User: A tryptophan on a strand stands out at this site on a DNA-binding PadR family transcriptional regulator from Actinomycetes. How does this minibinder meet it?

Target: MEAQSLEGHVTELRRGSVVVACLTLLVKPTYGYVLAHRLNDAGFLVEQNTLYPLLRRLEKQGLLVSEWNTDESRPRKFYRTTPEGDHAAAALRGELDRMRAGLAALKKDNDDEPDR

Starting binder: SSEPPLSPAEQEIMRLMRELVEIAEEIVRLPPSERGPASREFMRIFDRAMEVAEENGIDPDAVDAIVEQMVDQIFEKADEEEAEAAAEDDQ

Co-folded model of the target and the binder:
């Protein structure tokens, strides 16, 4: 019972972080289905029908670029970050760090409360 | 409720997309060392579909998105079928 409710909250937390996960991984060129597999292995539970629109939105925002690869193999569309995408990824990771520090500060305040 | 028929440009893009499906399925059946000519033909047909879209006011990003997802689905399905066959042999 409790595990079912907790899993839902974990899923929502992870979903809010998919953008930073994508931008972090795409420093190296990657195709969509490999990216989806790696994100899911890392616990970012993302479906393909959600991932591809996200990649295109990030590209339109200038955070990613893409290219069709024709290296005599399977034709694939590769994505990688732009300099703006790398900057955004660093900023988003910094924001996660600040959130972690804020949570630690809230816990410390509770632990430091005087006996009442 | 009736839908308008596809324009000649839309019909051409659909035909080119069906051709792309056929080529991607051919690539799946080829050994990796033999895929080059089919992969180049795929890109030629894809570039033509993009050109038709641009010339006729059809969103080329929409065409690109459909093609990207289509090839990933075809290749992922082929990989899954190969993995399933290997798993059956391991019984």

Reply: Every structure and outcome here is a computed prediction, untested by experiment. Target Trp68 lies against binder Met43 and Phe46 from helix 2, and Asp64, Val67, Glu68 and Val71 from helix 3. Both helices also meet the target loop carrying Arg74 and Pro75. Each design is compared with its parent, the best design so far.

User: What do I27P and M43I do?

Reply: The design ranks lower. In helix 1, Pro27 touches target Ser73 instead of Pro75, while binder Ile43 leaves target Trp68 for Thr70. Binder Ala38 gains backbone hydrogen bonds to the loop, apparently too little compensation.

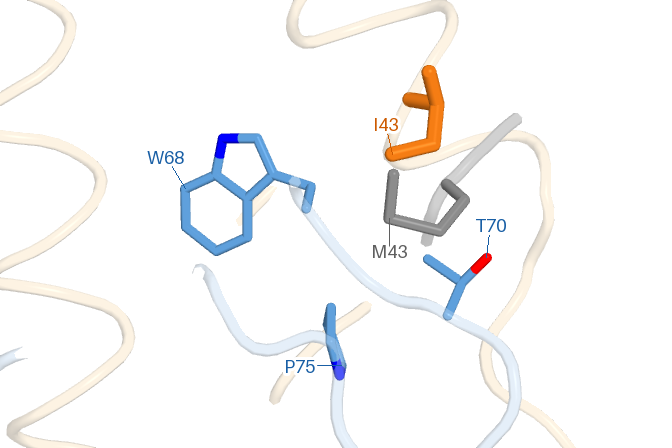
M43I near target Trp68, Thr70 and Pro75, with the old side chain gray, the new orange and target residues blue. Dashes in these pictures mark polar contacts in a single prediction; the discussion ignores those that don't recur across predictions.

User: And G36H with F75I?

Reply: This is a far poorer predicted binder. In helix 3, Phe75 lies along target Arg74, Pro75 and Arg76, whereas isoleucine misses the proline. His36, in helix 2, only grazes target Asp71, and binder Ser39 loses its hydrogen bond to the loop. Either substitution could be responsible.

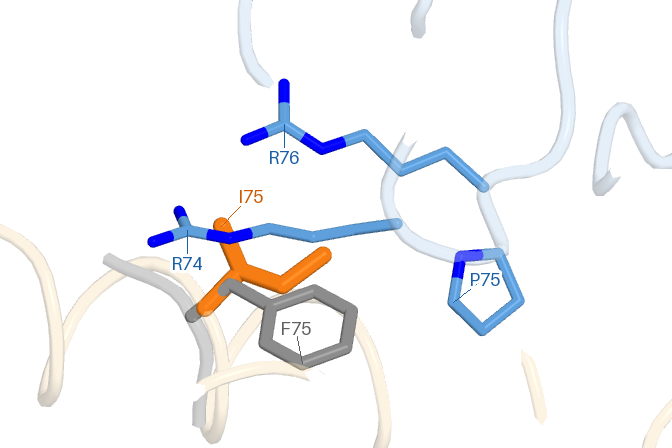
F75I beside target Arg74, Pro75 and Arg76.

User: What about A65M?

Reply: It comes out ahead in the prediction and becomes the parent. Ala65, in helix 3, reaches only target Arg56. Methionine also reaches Tyr52 and Pro53, so its long, flexible side chain probably covers more nonpolar surface on that target helix.

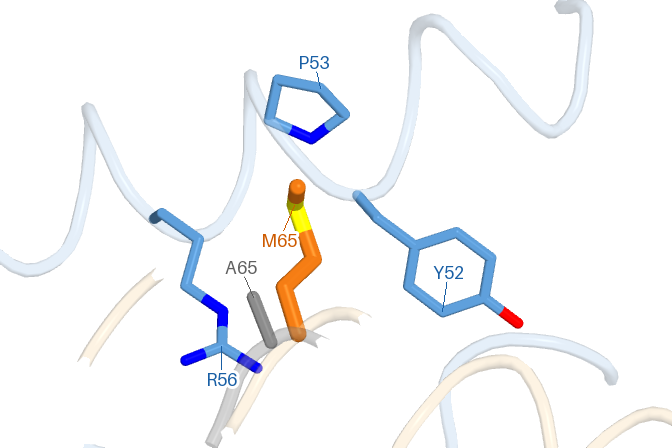
A65M with target Tyr52, Pro53 and Arg56.

User: How does E68D fare?

Reply: The modelled interaction gets weaker. Binder Glu68 sits among target Tyr52, Trp68, Lys77 and Tyr79, hydrogen bonding to Tyr79 and forming a salt bridge with Arg56. Aspartate keeps the charge and hydrogen bond, but seems too short to bridge to Arg56 or rest against Tyr79.

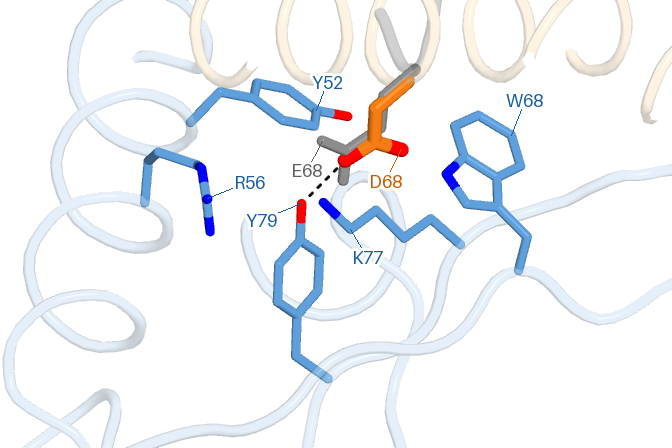
E68D among target Tyr52, Arg56, Trp68, Lys77 and Tyr79.

User: And E68H?

Reply: It ranks far lower. Histidine keeps glutamate's packing partners but makes neither the salt bridge nor the hydrogen bond, and binder Val71 loses target Trp68. Filling this space appears insufficient without a well-placed carboxylate.

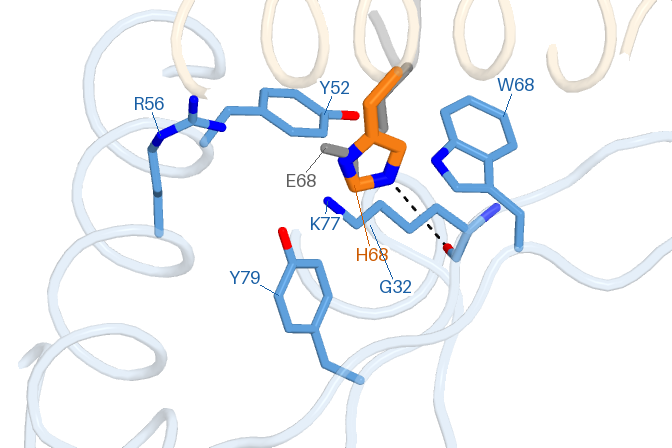
E68H among target Tyr52, Arg56, Trp68, Lys77 and Tyr79.

User: What happens with R35S and Q69D?

Reply: The ranking hardly moves, so the parent stays. In helix 2, serine removes a positive charge near target Arg74 and hydrogen bonds to the backbone of target Glu72. In helix 3, Asp69 touches target Tyr52 as glutamine does. Easing the apparent repulsion brings no net gain in this pairing.

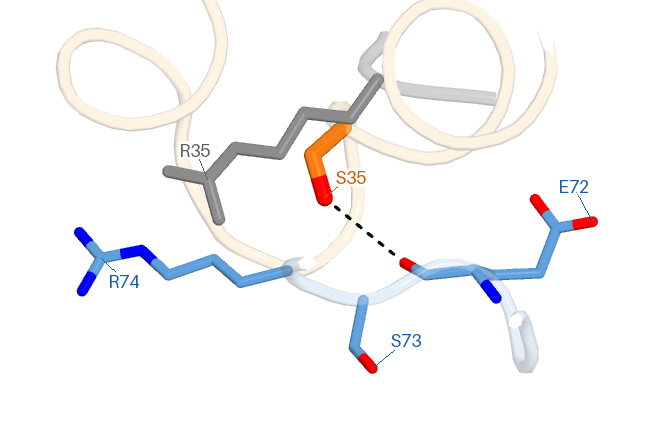
R35S near target Glu72, Ser73 and Arg74.

User: What about P32M, E68S, Q69K and D79N together?

Reply: They underperform severely in silico. The binder cannot be placed reliably, so its new contacts are unknown. Removing binder Glu68 and Asp79, the acidic partners of target Arg56 and Arg74, is a plausible cause, but no substitution is isolated.

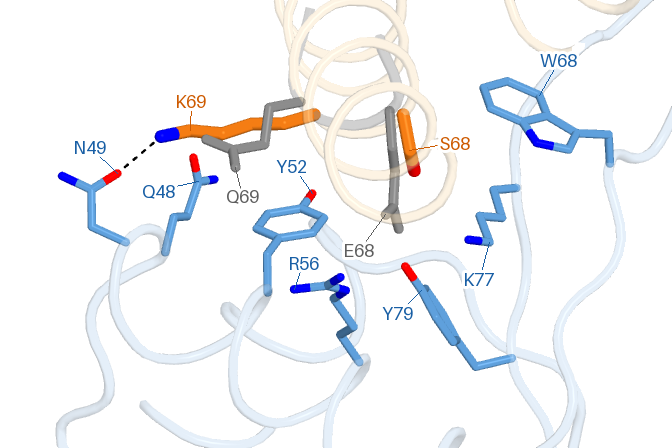
E68S and Q69K with target residues including Tyr52, Arg56 and Trp68.

User: How does M65W do?

Reply: It falls behind in the prediction. Tryptophan keeps target Tyr52 but gives up methionine's contacts with Pro53 and Arg56. Its broad, rigid ring system probably fits this helix surface less well.

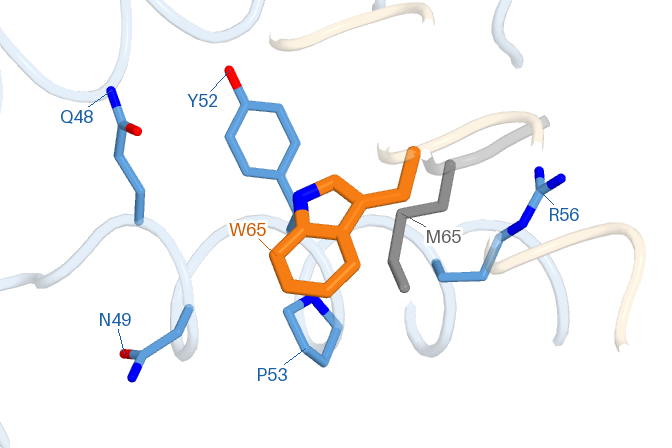
M65W near target Tyr52, Pro53 and Arg56.

User: And Q69L with E76A?

Reply: The design ranks about level with the parent and is not kept. Binder Leu69 still rests on target Tyr52. In helix 3, Ala76 retains target Tyr33 but lacks glutamate's hydrogen bond to target His37. That bond looks dispensable here, unless the substitutions offset each other.

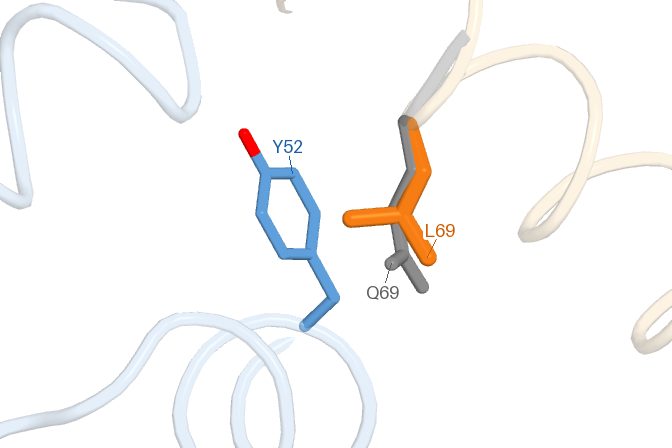
Q69L beside target Tyr52.

User: What does F46S do?

Reply: Predicted binding is essentially unchanged, and Phe46 stays. Serine loses the ring's contact with target Trp68, which suggests that this part of the packing around the tryptophan contributes little.

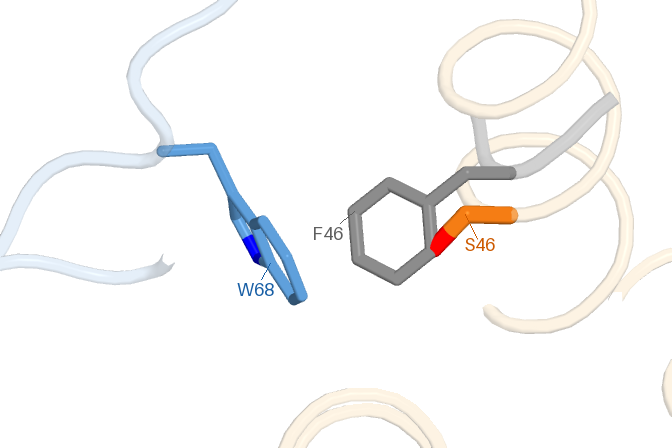
F46S near target Trp68.

User: How about R35Q and F75Y?

Reply: The pair outperforms the parent in silico and is carried forward. Binder Tyr75 keeps phenylalanine's loop contacts and adds a hydrogen bond to the backbone of target Pro75. Binder Gln35 replaces a like charge near target Arg74 with a hydrogen bond to that residue's backbone. Binder Arg40 also gains a salt bridge with target Glu72. Better polar matching to the loop may explain the gain, though the credit cannot be divided.

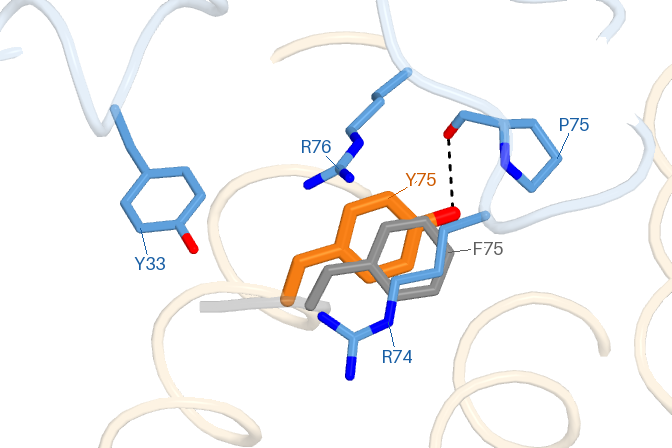
F75Y with target Tyr33, Arg74, Pro75 and Arg76.

User: What follows from F42S and D79M?

Reply: The modelled interaction gets much weaker. In helix 2, Phe42 spans target Trp68 and Pro75, while serine only brushes the proline. In helix 3, Met79 touches target Tyr33 but loses aspartate's hydrogen bond to it and the salt bridge with target Arg74. Both the nonpolar and polar losses may matter.

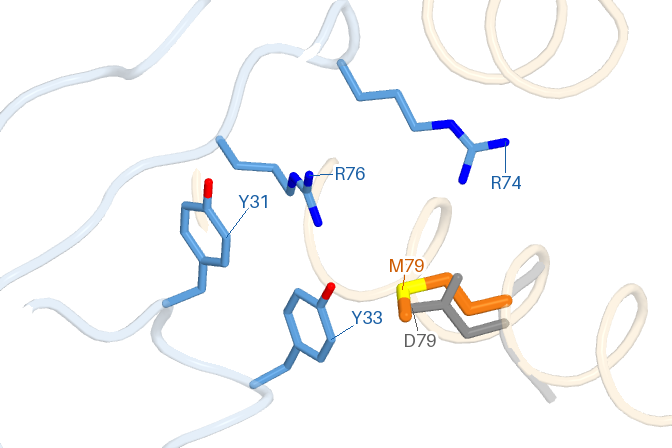
D79M near target Tyr31, Tyr33, Arg74 and Arg76.

User: And F42M, M65Y, E76A and D79T?

Reply: This design comes out far behind in the prediction. Binder Met42 keeps target Pro75 but loses Trp68. Binder Ala76 drops hydrogen bonds to target His37 and Gln48, and binder Thr79 scarcely reaches target Tyr33 and Arg74. Binder Tyr65 retains methionine's partners, so the contacts point toward the other substitutions without proving it harmless.

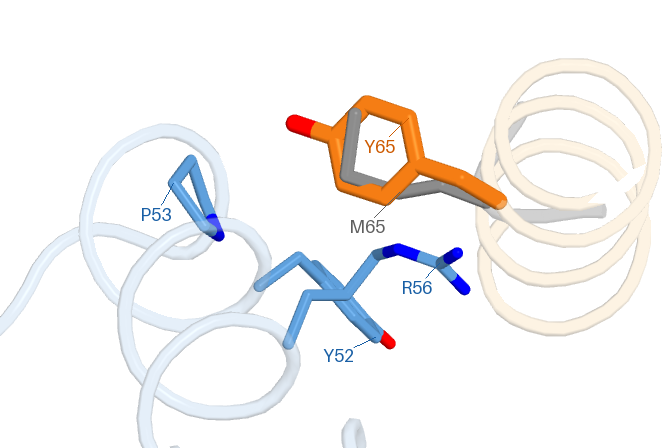
M65Y with target Tyr52, Pro53 and Arg56.

User: What about D72A?

Reply: It is a poorer predicted binder. Asp72, in helix 3, hydrogen bonds to target Tyr52 and the backbone of target Tyr33. Alanine merely touches Tyr33, so the carboxylate's link between these tyrosines is probably what it misses.

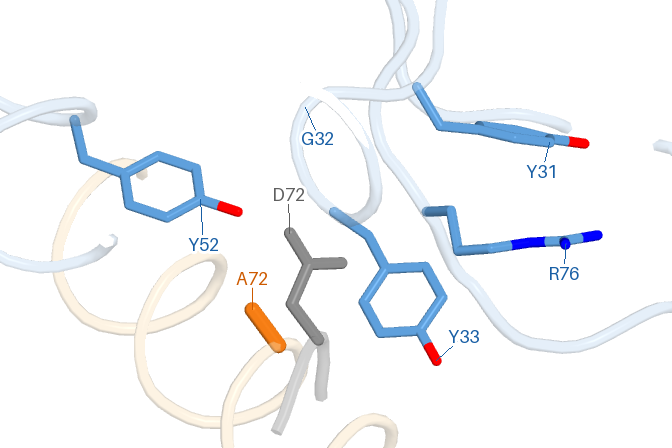
D72A near target Tyr33, Tyr52 and Arg76.

User: How does P37A fare?

Reply: It roughly ties with the parent, which is retained. Neither residue at this helix 2 position makes a consistent target contact. Binder Gln35 loses its hydrogen bond and Arg40 its salt bridge, suggesting that neither interaction is decisive.

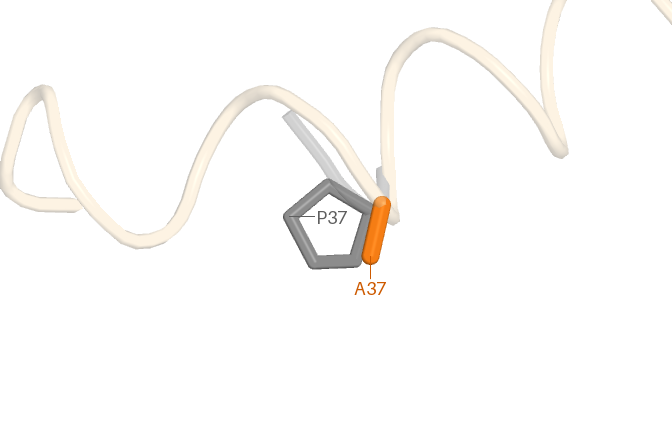
P37A, with no target residue close enough to draw.

User: What do F42W, M43F, Q69M and Q91Y do?

Reply: The design ranks higher, and all four are kept. Binder Trp42 still spans target Trp68 and Pro75. Binder Phe43 extends methionine's contact with target Trp68 to Asn69, Thr70 and Pro75, while binder Met69 adds target Asn49 alongside Tyr52. Tyr91, at the binder's tail, makes no lasting contact. Broader packing is a likely explanation, but no single substitution can claim it.

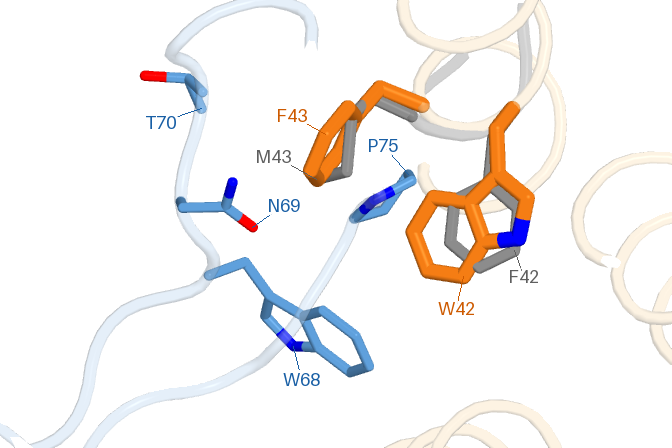
M43F and F42W with target Trp68, Asn69, Thr70 and Pro75.

User: Which design is best overall?

Reply: The one combining R35Q, F42W, M43F, A65M, Q69M, F75Y and Q91Y. It ranks far higher than the start, with a confidently predicted interface.

Final binder: SSEPPLSPAEQEIMRLMRELVEIAEEIVRLPPSEQGPASREWFRIFDRAMEVAEENGIDPDAVDMIVEMMVDQIYEKADEEEAEAAAEDDY

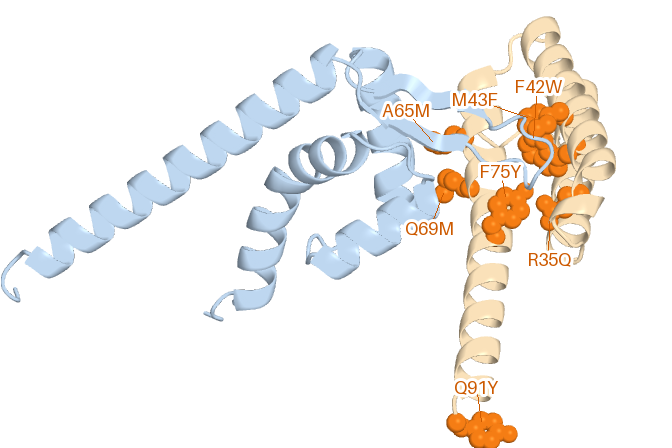
The final complex, with the target pale blue, the binder pale orange and side chains that differ from the start as orange spheres.

User: So what does this target want from a binder?

Reply: The predictions favor an acidic helix 3 with well-fitted nonpolar neighbors. Single substitutions give the clearest evidence: binder Glu68 for its reach to target Arg56 and Tyr79, Asp72 for hydrogen bonds to target Tyr33 and Tyr52, and Met65 across target Tyr52, Pro53 and Arg56.

Combined substitutions suggest aromatics at binder positions 42 and 43 against target Trp68 and Pro75, tyrosine at 75 along the loop, and aspartate at 79 facing target Arg74. Binder positions 37, 46 and 69 appear more tolerant.

The predictions argue against shortening or neutralizing binder Glu68, trimming Asp72 to alanine, or putting tryptophan at 65. Less certainly, they also disfavor losing the rings at 42 and 75 or the charge at 79.